# Fitting an antibody to a loop and helices on TatB

The site on this target, the preprotein translocase subunit TatB from Bacillota, posed a mixed chemical problem. A loop proline and hydrophobic helical side chains lay among lysines, an arginine and a glutamate, so a binder had to cover nonpolar surface without stranding charges away from water.

Target sequence: MVDARGCSCPEPVIMIKKALSSKESRYEMMVDSKNALENVTRFVKGEGYDVVVTEENGEYKLVITK

Starting antibody Fv: VH: EVQLVQSGAEVKKPGSSVKVSCKASGGTSIYDGTSWVRQAPGQGLEWMGAIMPGFGKTNYAQKFQGRVTITADESTSTAYMELSSLRSEDTAVYYCARLNVLSFALEYWGQGTLVTVSS VL: NFMLTQPHSVSESPGKTVTISCTRSSGSIGYFDVQWYQQRPGSAPTTVIYEDDKRPSGVPDRFSGSIDSSSNSASLTISGLKTEDEADYYCQSLDLSSFDVIFGGGTKLTVL

Folding the sequences together gives this model.
């Protein structure tokens, strides 16, 4: 679980990029802004991952899979 | 390959301002930014700040907050650094560098611009 | 902000190997990527290592980077030393809490 709630861009993208270096098949991430959600989604899709997003109370959980 | 070409050397009086330009050749992405680093004679590298246009973000080192302004003109592929209220201790070589936002690596460096502040 | 501490100077003979350390004062060295820059006298810096251990195109493989969690440090290792390696070397990382770029103080490498 990568928790980027409270972080401003570009920090969430930097955090998930670092996590992806482990080369696992599944990651979970939390962000709390639409801007962070959009930037992270664009990045991980560009790296070849699929993303499923759930939203609750203005927070977003991303499930990132290959 | 990216090349960064900076404006020429300047001699300034205390209390004035200087604006250094940094023109990039080569392509850019949303993950490209520009960082400014200075080096006083015989001293190490000192980070001044960076602009990351793809993220709408500009950051300044606390030491320079209030005296430095970093901007970019995407239409000319040029970044600028302006330092105001110059003092003799601002005498240094000022470098621009292409910043990779994902790693904060300074991947390409300009040739440097000598700014001399003397009365 | 944390500090990155480097030895002030190191020296070694041509053909030998030198290691330059870069120790992080607080928080883990592994929290963010470490870069290394070479600056020859009178010249702009150039990147010799990025993202801990990667070399840009054109940098010889005798330059290598590593991370040591137990000493909370990064290292630049230069094998097969040549006289043209005589330069100042800086490590660099990012303080994510402030978004400040942090440079080490620099190390003067002398090849004797």
């Amino acid at each position: 679980m990568v928790d980027a709630r409270g972080c401003s861009c570009p920090e969430p993208v930097i955090m998930i990029k670092k996590a992806l270096s482990s080369k696992e098949s599944r990651y979970e991430m939390m962000v709390d802004s639409k801007n962070a959600l959009e930037n992270v989604t664009r990045f991980v899709k560009g790296e070849g991952y699929d993303v499923v997003v759930t939203e609750e109370n203005g927070e977003y959980k991303l499930v990132i899979t290959k | 390959e990216v090349q960064l070409v900076q404006s020429g050397a300047e001699v300034k009086k205390p209390g004035s301002s200087v604006k250094v330009s940094c023109k990039a050749s080569g392509g850019t992405s949303i993950y490209d930014g520009t960082s400014w680093v200075r080096q006083a004679p015989g001293q190490g590298l000192e980070w001044m700040g960076a602009i990351m246009p793809g993220f709408g973000k500009t950051n300044y080192a606390q030491k320079f907050q209030g005296r430095v302004t970093i901007t970019a003109d995407e239409s000319t592929s040029t970044a600028y650094m302006e330092l105001s209220s110059l003092r003799s201790e601002d005498t240094a070589v000022y470098y621009c560098a292409r910043l990779n936002v994902l790693s904060f690596a300074l991947e390409y460096w300009g040739q440097g611009t000598l700014v001399t502040v003397s009365s | 902000n944390f500090m990155l501490t480097q030895p002030h100077s190191v020296s070694e003979s041509p053909g030998k190997t030198v290691t330059i350390s870069c120790t992080r004062s607080s928080g883990s060295i592994g929290y963010f990527d470490v870069q290394w820059y070479q600056q020859r006298p009178g010249s702009a810096p150039t990147t010799v290592i990025y993202e801990d251990d990667k070399r840009p195109s054109g940098v010889p493989d005798r330059f290598s980077g590593s991370i040591d969690s137990s000493s909370n440090s990064a290292s630049l290792t230069i094998s097969g030393l040549k006289t043209e390696d005589e330069a100042d070397y800086y490590c660099q990382s990012l303080d994510l809490s402030s978004f400040d770029v942090i440079f080490g103080g620099g190390t003067k490498l002398t090849v004797l």

All structures and outcomes were computed rather than measured, with each swap judged from a predicted interface. Numbering runs sequentially along each chain, and antibody residues are marked heavy or light. Each variant was compared with the parent sequence, the best design up to that point.

## Heavy lysine 57 to leucine, light tyrosine 31 to aspartate

Heavy Lys57 in CDR-H2 rested against target Pro10, while light Tyr31 in CDR-L1 had no steady partner. With these swaps made, the antibody was predicted to bind better, and both were carried forward. Heavy Leu57 covered target Cys9 and Pro10, and heavy Phe55 also reached Cys9. Either nonpolar coverage or added negative charge near a basic site may have helped.

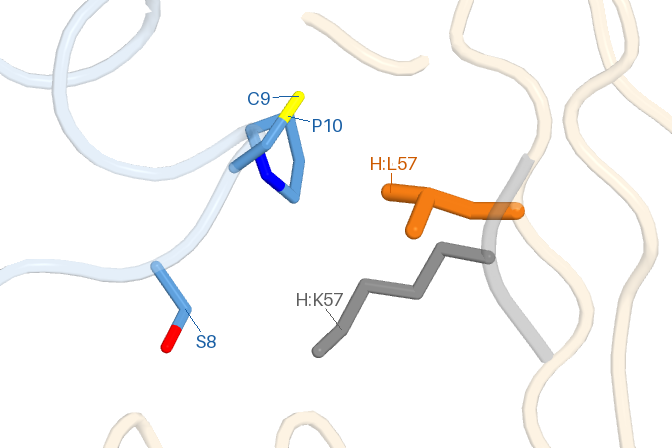
Heavy lysine 57 to leucine beside target Ser8, Cys9 and Pro10, with the old side chain gray, the new orange and the target blue. Here and below, any dashes link polar atoms that lie close in one sampled model; only those that persist from model to model count as bonds in the text.

## Heavy valine 101 to isoleucine, light phenylalanine 99 to tyrosine

Heavy Val101 in CDR-H3 touched target Pro10, and light Phe99 in CDR-L3 touched Pro10 and Glu11. Predicted affinity was severely compromised. No reliable complex emerged, so crowding around the proline remained only a guess.

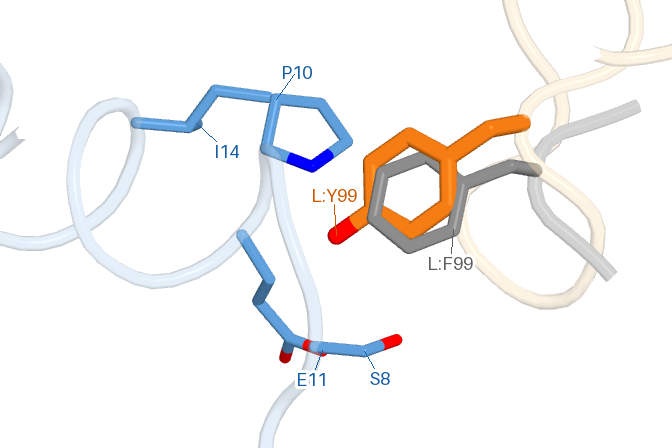
Light phenylalanine 99 to tyrosine near target Pro10, Glu11 and Ile14.

## Heavy tyrosine 31 to tryptophan, heavy leucine 102 to phenylalanine

Heavy Tyr31 in CDR-H1 and heavy Leu102 in CDR-H3 both met target Phe43, the leucine also reaching Lys17. With these swaps, the modelled antibody appeared to bind far less tightly. Its placement was uncertain; two larger side chains may have overfilled the space beside the helices.

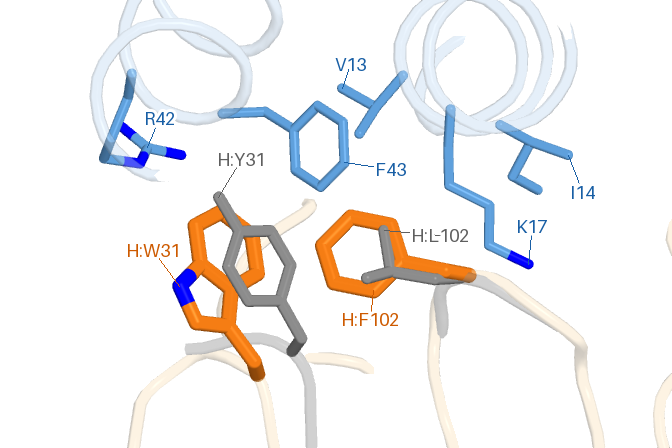
Heavy tyrosine 31 to tryptophan and leucine 102 to phenylalanine, overlaid on the parent pose near target Lys17 and Phe43.

## Heavy leucine 57 to tryptophan, heavy leucine 102 to methionine

Heavy Leu57 lay against target Cys9 and Pro10, and heavy Leu102 against Lys17 and Phe43. This variant's computed binding was far weaker than that of the parent sequence. Without a dependable structure, indole bulk and methionine flexibility were both possible causes.

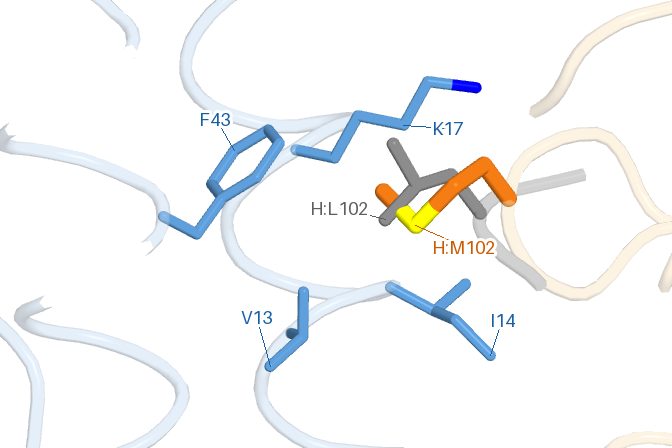
Heavy leucine 102 to methionine near target Lys17 and Phe43.

## Heavy glycine 54 to alanine, light phenylalanine 99 to tyrosine

Heavy Gly54 in CDR-H2 grazed target Arg42, while light Phe99 met Pro10 and Glu11. Once both were swapped, the antibody was expected to bind much worse. No clear pose emerged. A second loss with this tyrosine cast suspicion on its hydroxyl, although alanine could also have strained its loop.

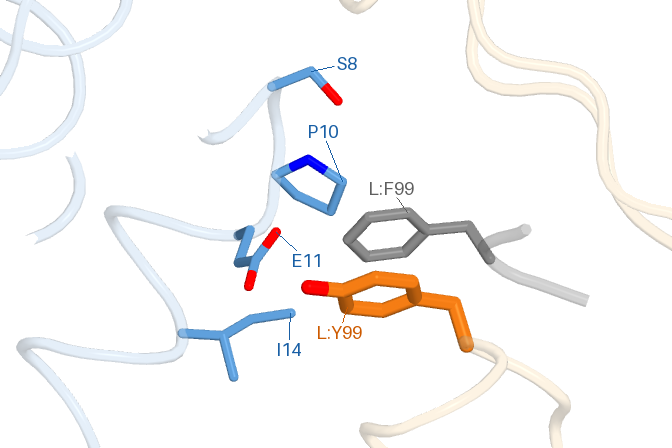
Light phenylalanine 99 to tyrosine beside target Pro10 and Glu11.

## Heavy phenylalanine 55 to leucine, heavy leucine 102 to aspartate

Heavy Phe55 in CDR-H2 spanned target Cys9, Pro10, Val13 and Asn39; heavy Leu102 touched Lys17 and Phe43. Computed affinity fell sharply. The complex was unresolved, but burying a carboxylate against a phenyl ring would probably be costly, as would losing a broad aromatic contact.

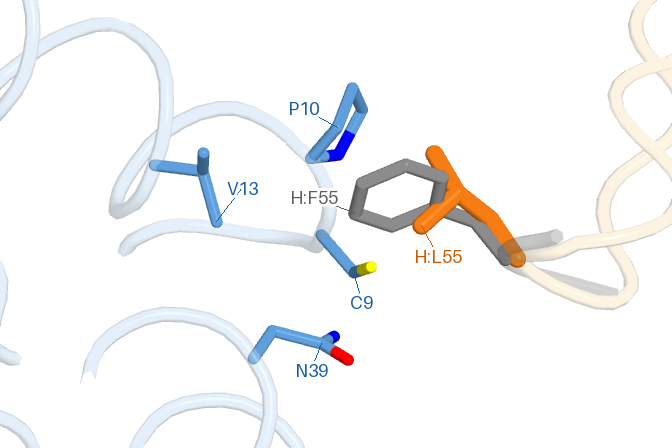
Heavy phenylalanine 55 to leucine, overlaid on the parent pose near target Pro10 and Asn39.

## Heavy leucine 57 to phenylalanine, light leucine 96 to glutamate

Heavy Leu57 covered target Cys9 and Pro10, and light Leu96 in CDR-L3 brushed Glu11. With these swaps, predicted binding was much less tight.

Heavy Phe57 kept the loop contacts, and backbone hydrogen bonds joined heavy Leu102 to target Lys17 and light Asp31 to target Lys18. Light Glu96 formed a salt bridge with Lys18, while light Asp33 lost its own. The new acid may merely have displaced an existing partner, though the contacts did not explain so large a loss.

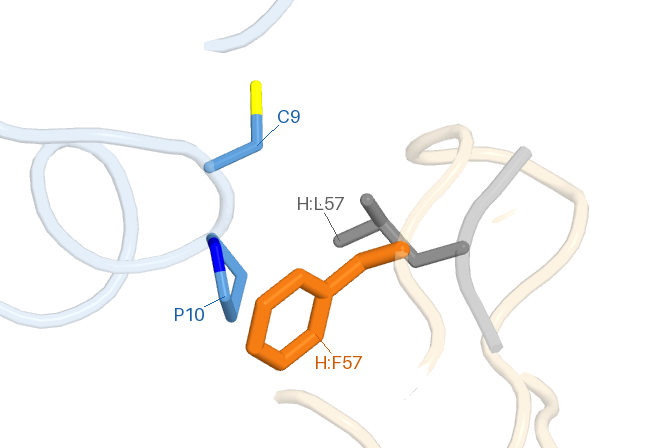
Heavy leucine 57 to phenylalanine beside target Cys9 and Pro10.

## Heavy isoleucine 30 to aspartate, heavy phenylalanine 55 to valine

Heavy Ile30 in CDR-H1 leaned on target Arg42, and heavy Phe55 stretched from the target loop to Asn39. This variant's modelled binding was far weaker than the parent's. No trustworthy pose showed aspartate pairing with the arginine, and valine was plausibly too short to replace the ring.

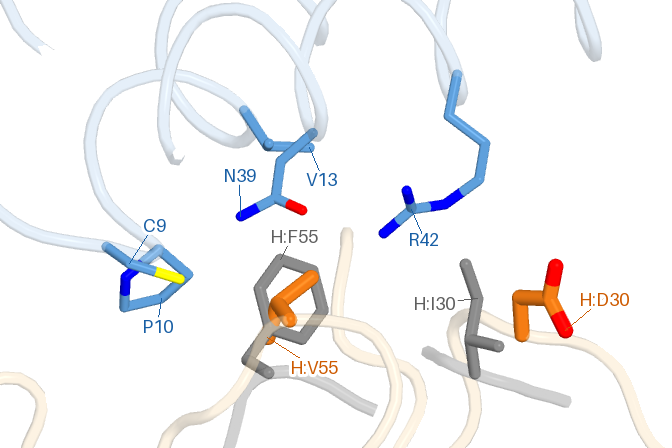
Heavy isoleucine 30 to aspartate and phenylalanine 55 to valine near target Pro10, Asn39 and Arg42.

## Heavy leucine 102 to phenylalanine, light phenylalanine 99 to glycine

Heavy Leu102 contacted target Lys17 and Phe43, and light Phe99 contacted Pro10 and Glu11. With both replaced, the antibody was predicted to bind much worse. The geometry was uncertain, but one swap may have crowded the interface while the other left a hole.

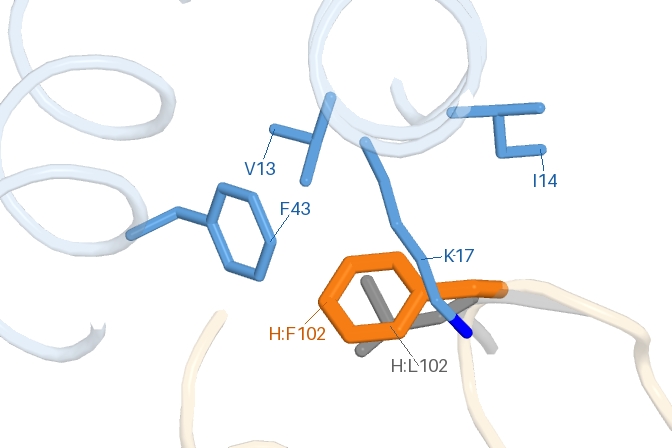
Heavy leucine 102 to phenylalanine near target Lys17 and Phe43.

## Heavy tyrosine 31 to phenylalanine, heavy phenylalanine 55 to leucine

Heavy Tyr31 met target Phe43, while heavy Phe55 covered Cys9, Pro10, Val13 and Asn39. Expected affinity was badly compromised. No reliable structure showed whether the missing hydroxyl or the missing ring mattered more.

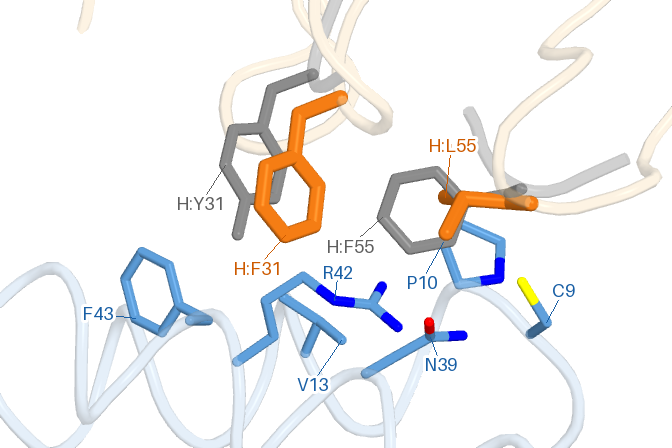
Heavy tyrosine 31 to phenylalanine and phenylalanine 55 to leucine near target Pro10, Asn39 and Phe43.

## Heavy leucine 57 to lysine, light phenylalanine 32 to glutamine

Heavy Leu57 sat on target Cys9 and Pro10, and light Phe32 in CDR-L1 on Ile14. With these swaps, the modelled antibody appeared to bind more tightly, and it became the parent sequence.

The restored heavy Lys57 only skimmed the target loop, light Gln32 grazed Ile14 and Lys18, and heavy Ile30 eased off Arg42. However, light Asp33 gained a salt bridge to target Lys17, light Asp52 gained one to Lys18, and light Leu94 settled against Ile14. Removing the ring may have let its neighbors engage the helix, though neither swap was tested alone.

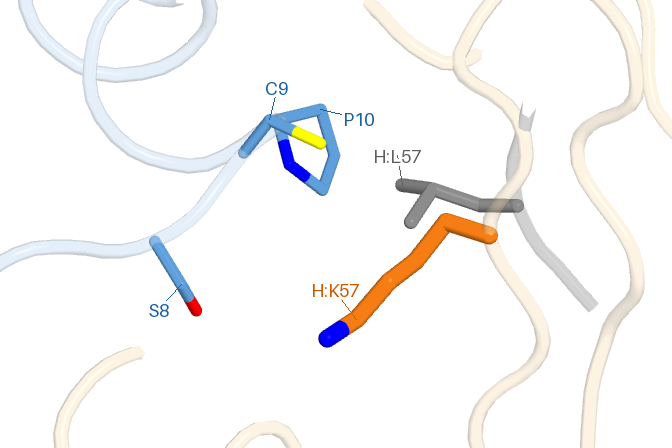
Heavy leucine 57 to lysine beside target Ser8, Cys9 and Pro10.

## Heavy isoleucine 30 to tyrosine, light phenylalanine 99 to tryptophan

Heavy Ile30 now brushed target Arg42, and light Phe99 covered Pro10, Glu11 and Ile14. This variant's predicted binding was far weaker than the new parent's. Heavy Tyr30 hydrogen-bonded to target Asn39 and Arg42, and light Trp99 kept the old ring's partners. Yet heavy Tyr31 left target Phe43, and light Leu94 and Leu96 left Ile14, suggesting that added bulk disturbed packing elsewhere.

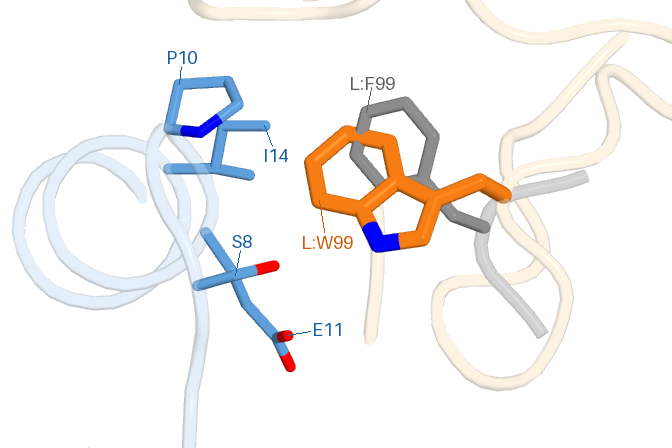
Light phenylalanine 99 to tryptophan near target Pro10, Glu11 and Ile14.

## Light glycine 30 to arginine, light aspartate 33 to glutamate

In CDR-L1, light Gly30 grazed target Lys18, and light Asp33 bridged Lys17 and Lys18. Once these swaps were made, the antibody was expected to bind worse. Light Arg30 made a backbone hydrogen bond to target Lys18, and heavy Ile30 regained Arg42. But light Glu33 paired only with Lys17, light Asp52 lost Lys18, and light Leu94 lost Ile14. The longer acid or the added positive charge probably upset the salt bridges.

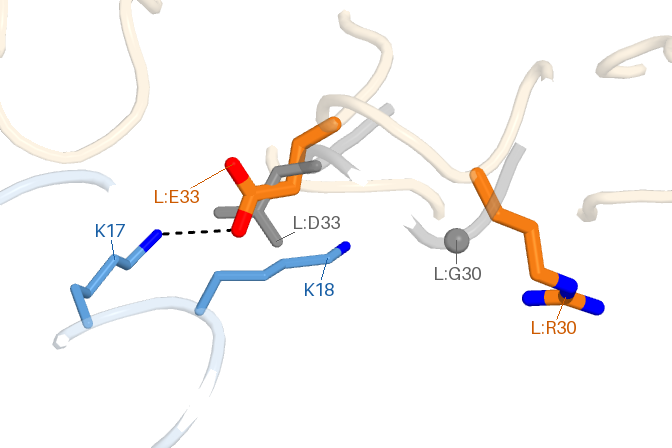
Light glycine 30 to arginine and aspartate 33 to glutamate beside target Lys17 and Lys18.

## Light glutamine 32 to aspartate, light phenylalanine 99 to arginine

Light Gln32 skimmed target Ile14 and Lys18; light Phe99 covered Pro10, Glu11 and Ile14. Computed affinity was severely compromised. Light Arg99 hydrogen-bonded to target Ser8 and formed a salt bridge with Glu11, while light Asp32 grazed Lys18. Heavy Tyr31, light Asp52 and light Leu94 lost contacts, so the polar gains apparently could not repay the disruption.

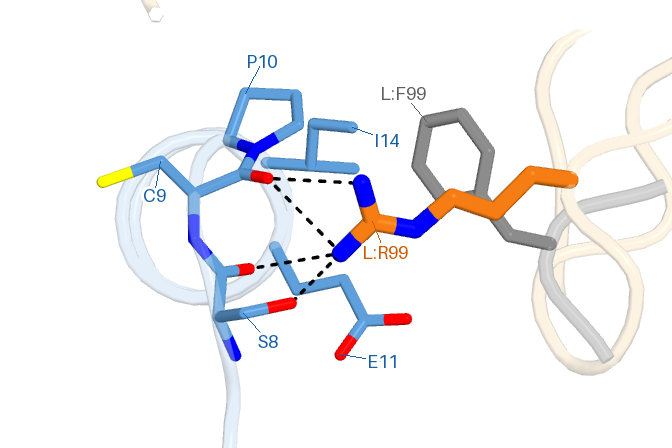
Light phenylalanine 99 to arginine near target Ser8, Pro10 and Glu11.

## Light glutamine 32 to proline, light phenylalanine 99 to arginine

Light Gln32 again started beside target Ile14 and Lys18, and light Phe99 on Pro10, Glu11 and Ile14. With this pair, the modelled antibody appeared to bind far less tightly. It had no convincing placement; proline may have distorted CDR-L1 while arginine brought charge onto nonpolar surface.

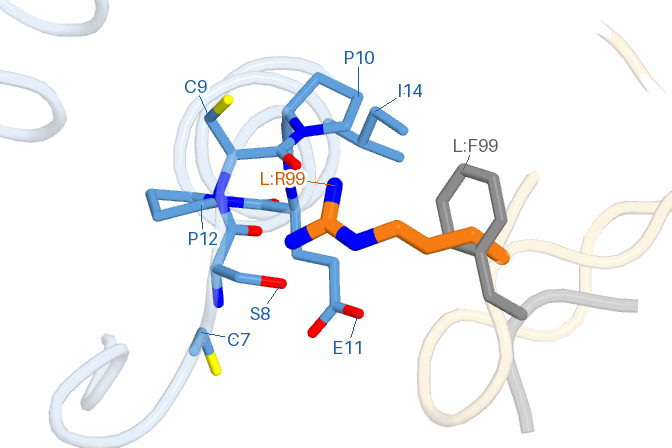
Light phenylalanine 99 to arginine, overlaid on the parent pose near target Pro10, Glu11 and Ile14.

## Heavy phenylalanine 55 to tyrosine, light glutamate 51 to glutamine

Heavy Phe55 touched target Pro10 and Asn39, and light Glu51 in CDR-L2 paired with Lys17. This variant's predicted binding was much weaker than the parent's. The structure was unreliable, leaving a buried hydroxyl and a lost salt bridge as candidate causes.

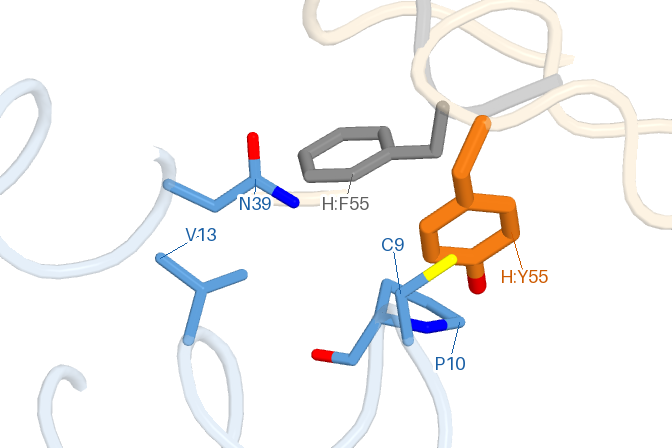
Heavy phenylalanine 55 to tyrosine, overlaid on the parent pose near target Pro10 and Asn39.

## Light phenylalanine 99 to leucine, light aspartate 100 to threonine

Light Phe99 lay across target Pro10, Glu11 and Ile14, while neighboring light Asp100 had no steady partner. With these swaps made, the antibody was predicted to bind better, and both were kept. Light Leu99 retained only Pro10, and light Thr100 made no lasting contact. These contacts did not explain the gain; a compact side chain or one fewer charge may have helped CDR-L3 settle.

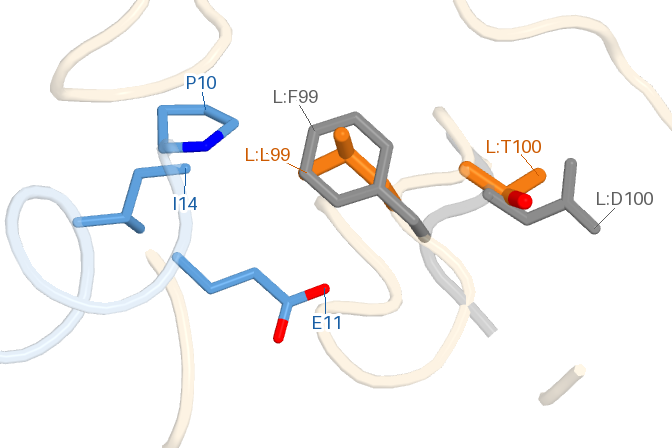
Light phenylalanine 99 to leucine and aspartate 100 to threonine near target Pro10, Glu11 and Ile14.

## What the predictions favored

This last variant ranked highest, with predicted binding far better than the start's. It combined the starting heavy chain with light Asp31, Gln32, Leu99 and Thr100.

Final sequence: VH: EVQLVQSGAEVKKPGSSVKVSCKASGGTSIYDGTSWVRQAPGQGLEWMGAIMPGFGKTNYAQKFQGRVTITADESTSTAYMELSSLRSEDTAVYYCARLNVLSFALEYWGQGTLVTVSS VL: NFMLTQPHSVSESPGKTVTISCTRSSGSIGDQDVQWYQQRPGSAPTTVIYEDDKRPSGVPDRFSGSIDSSSNSASLTISGLKTEDEADYYCQSLDLSSLTVIFGGGTKLTVL

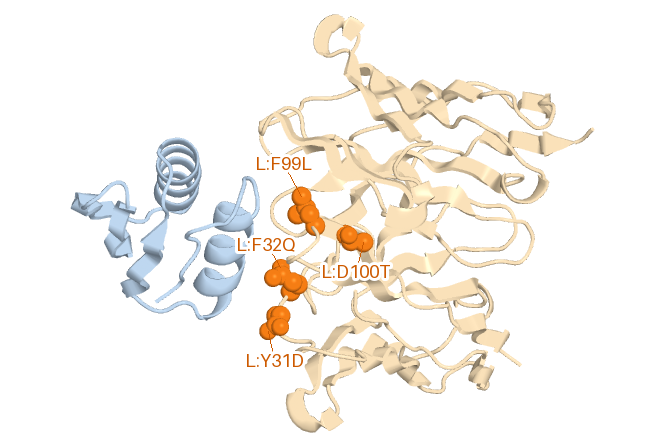
The final complex, with the target pale blue, the antibody pale orange and side chains that differ from the start as orange spheres.

Because swaps came in pairs, preferences at single positions remained inferences. Around target Pro10, the predictions favored nonpolar cover from heavy Met52, Phe55 and Val101 and light Leu99. They favored heavy Phe104 and light Leu94 and Leu96 against target Ile14, heavy Tyr31 and Leu102 against Phe43, and heavy Ile30 along Arg42. Target Lys17 and Lys18 were best met by acids, with light Asp33 bridging both, light Glu51 on Lys17 and light Asp52 on Lys18.

The predictions disfavored variants that replaced heavy Tyr31, Phe55 or Leu102, disturbed those acids, or put a larger aromatic, arginine or glycine at light position 99. They also argued against buying new hydrogen bonds or salt bridges at the cost of existing packing and charge pairs.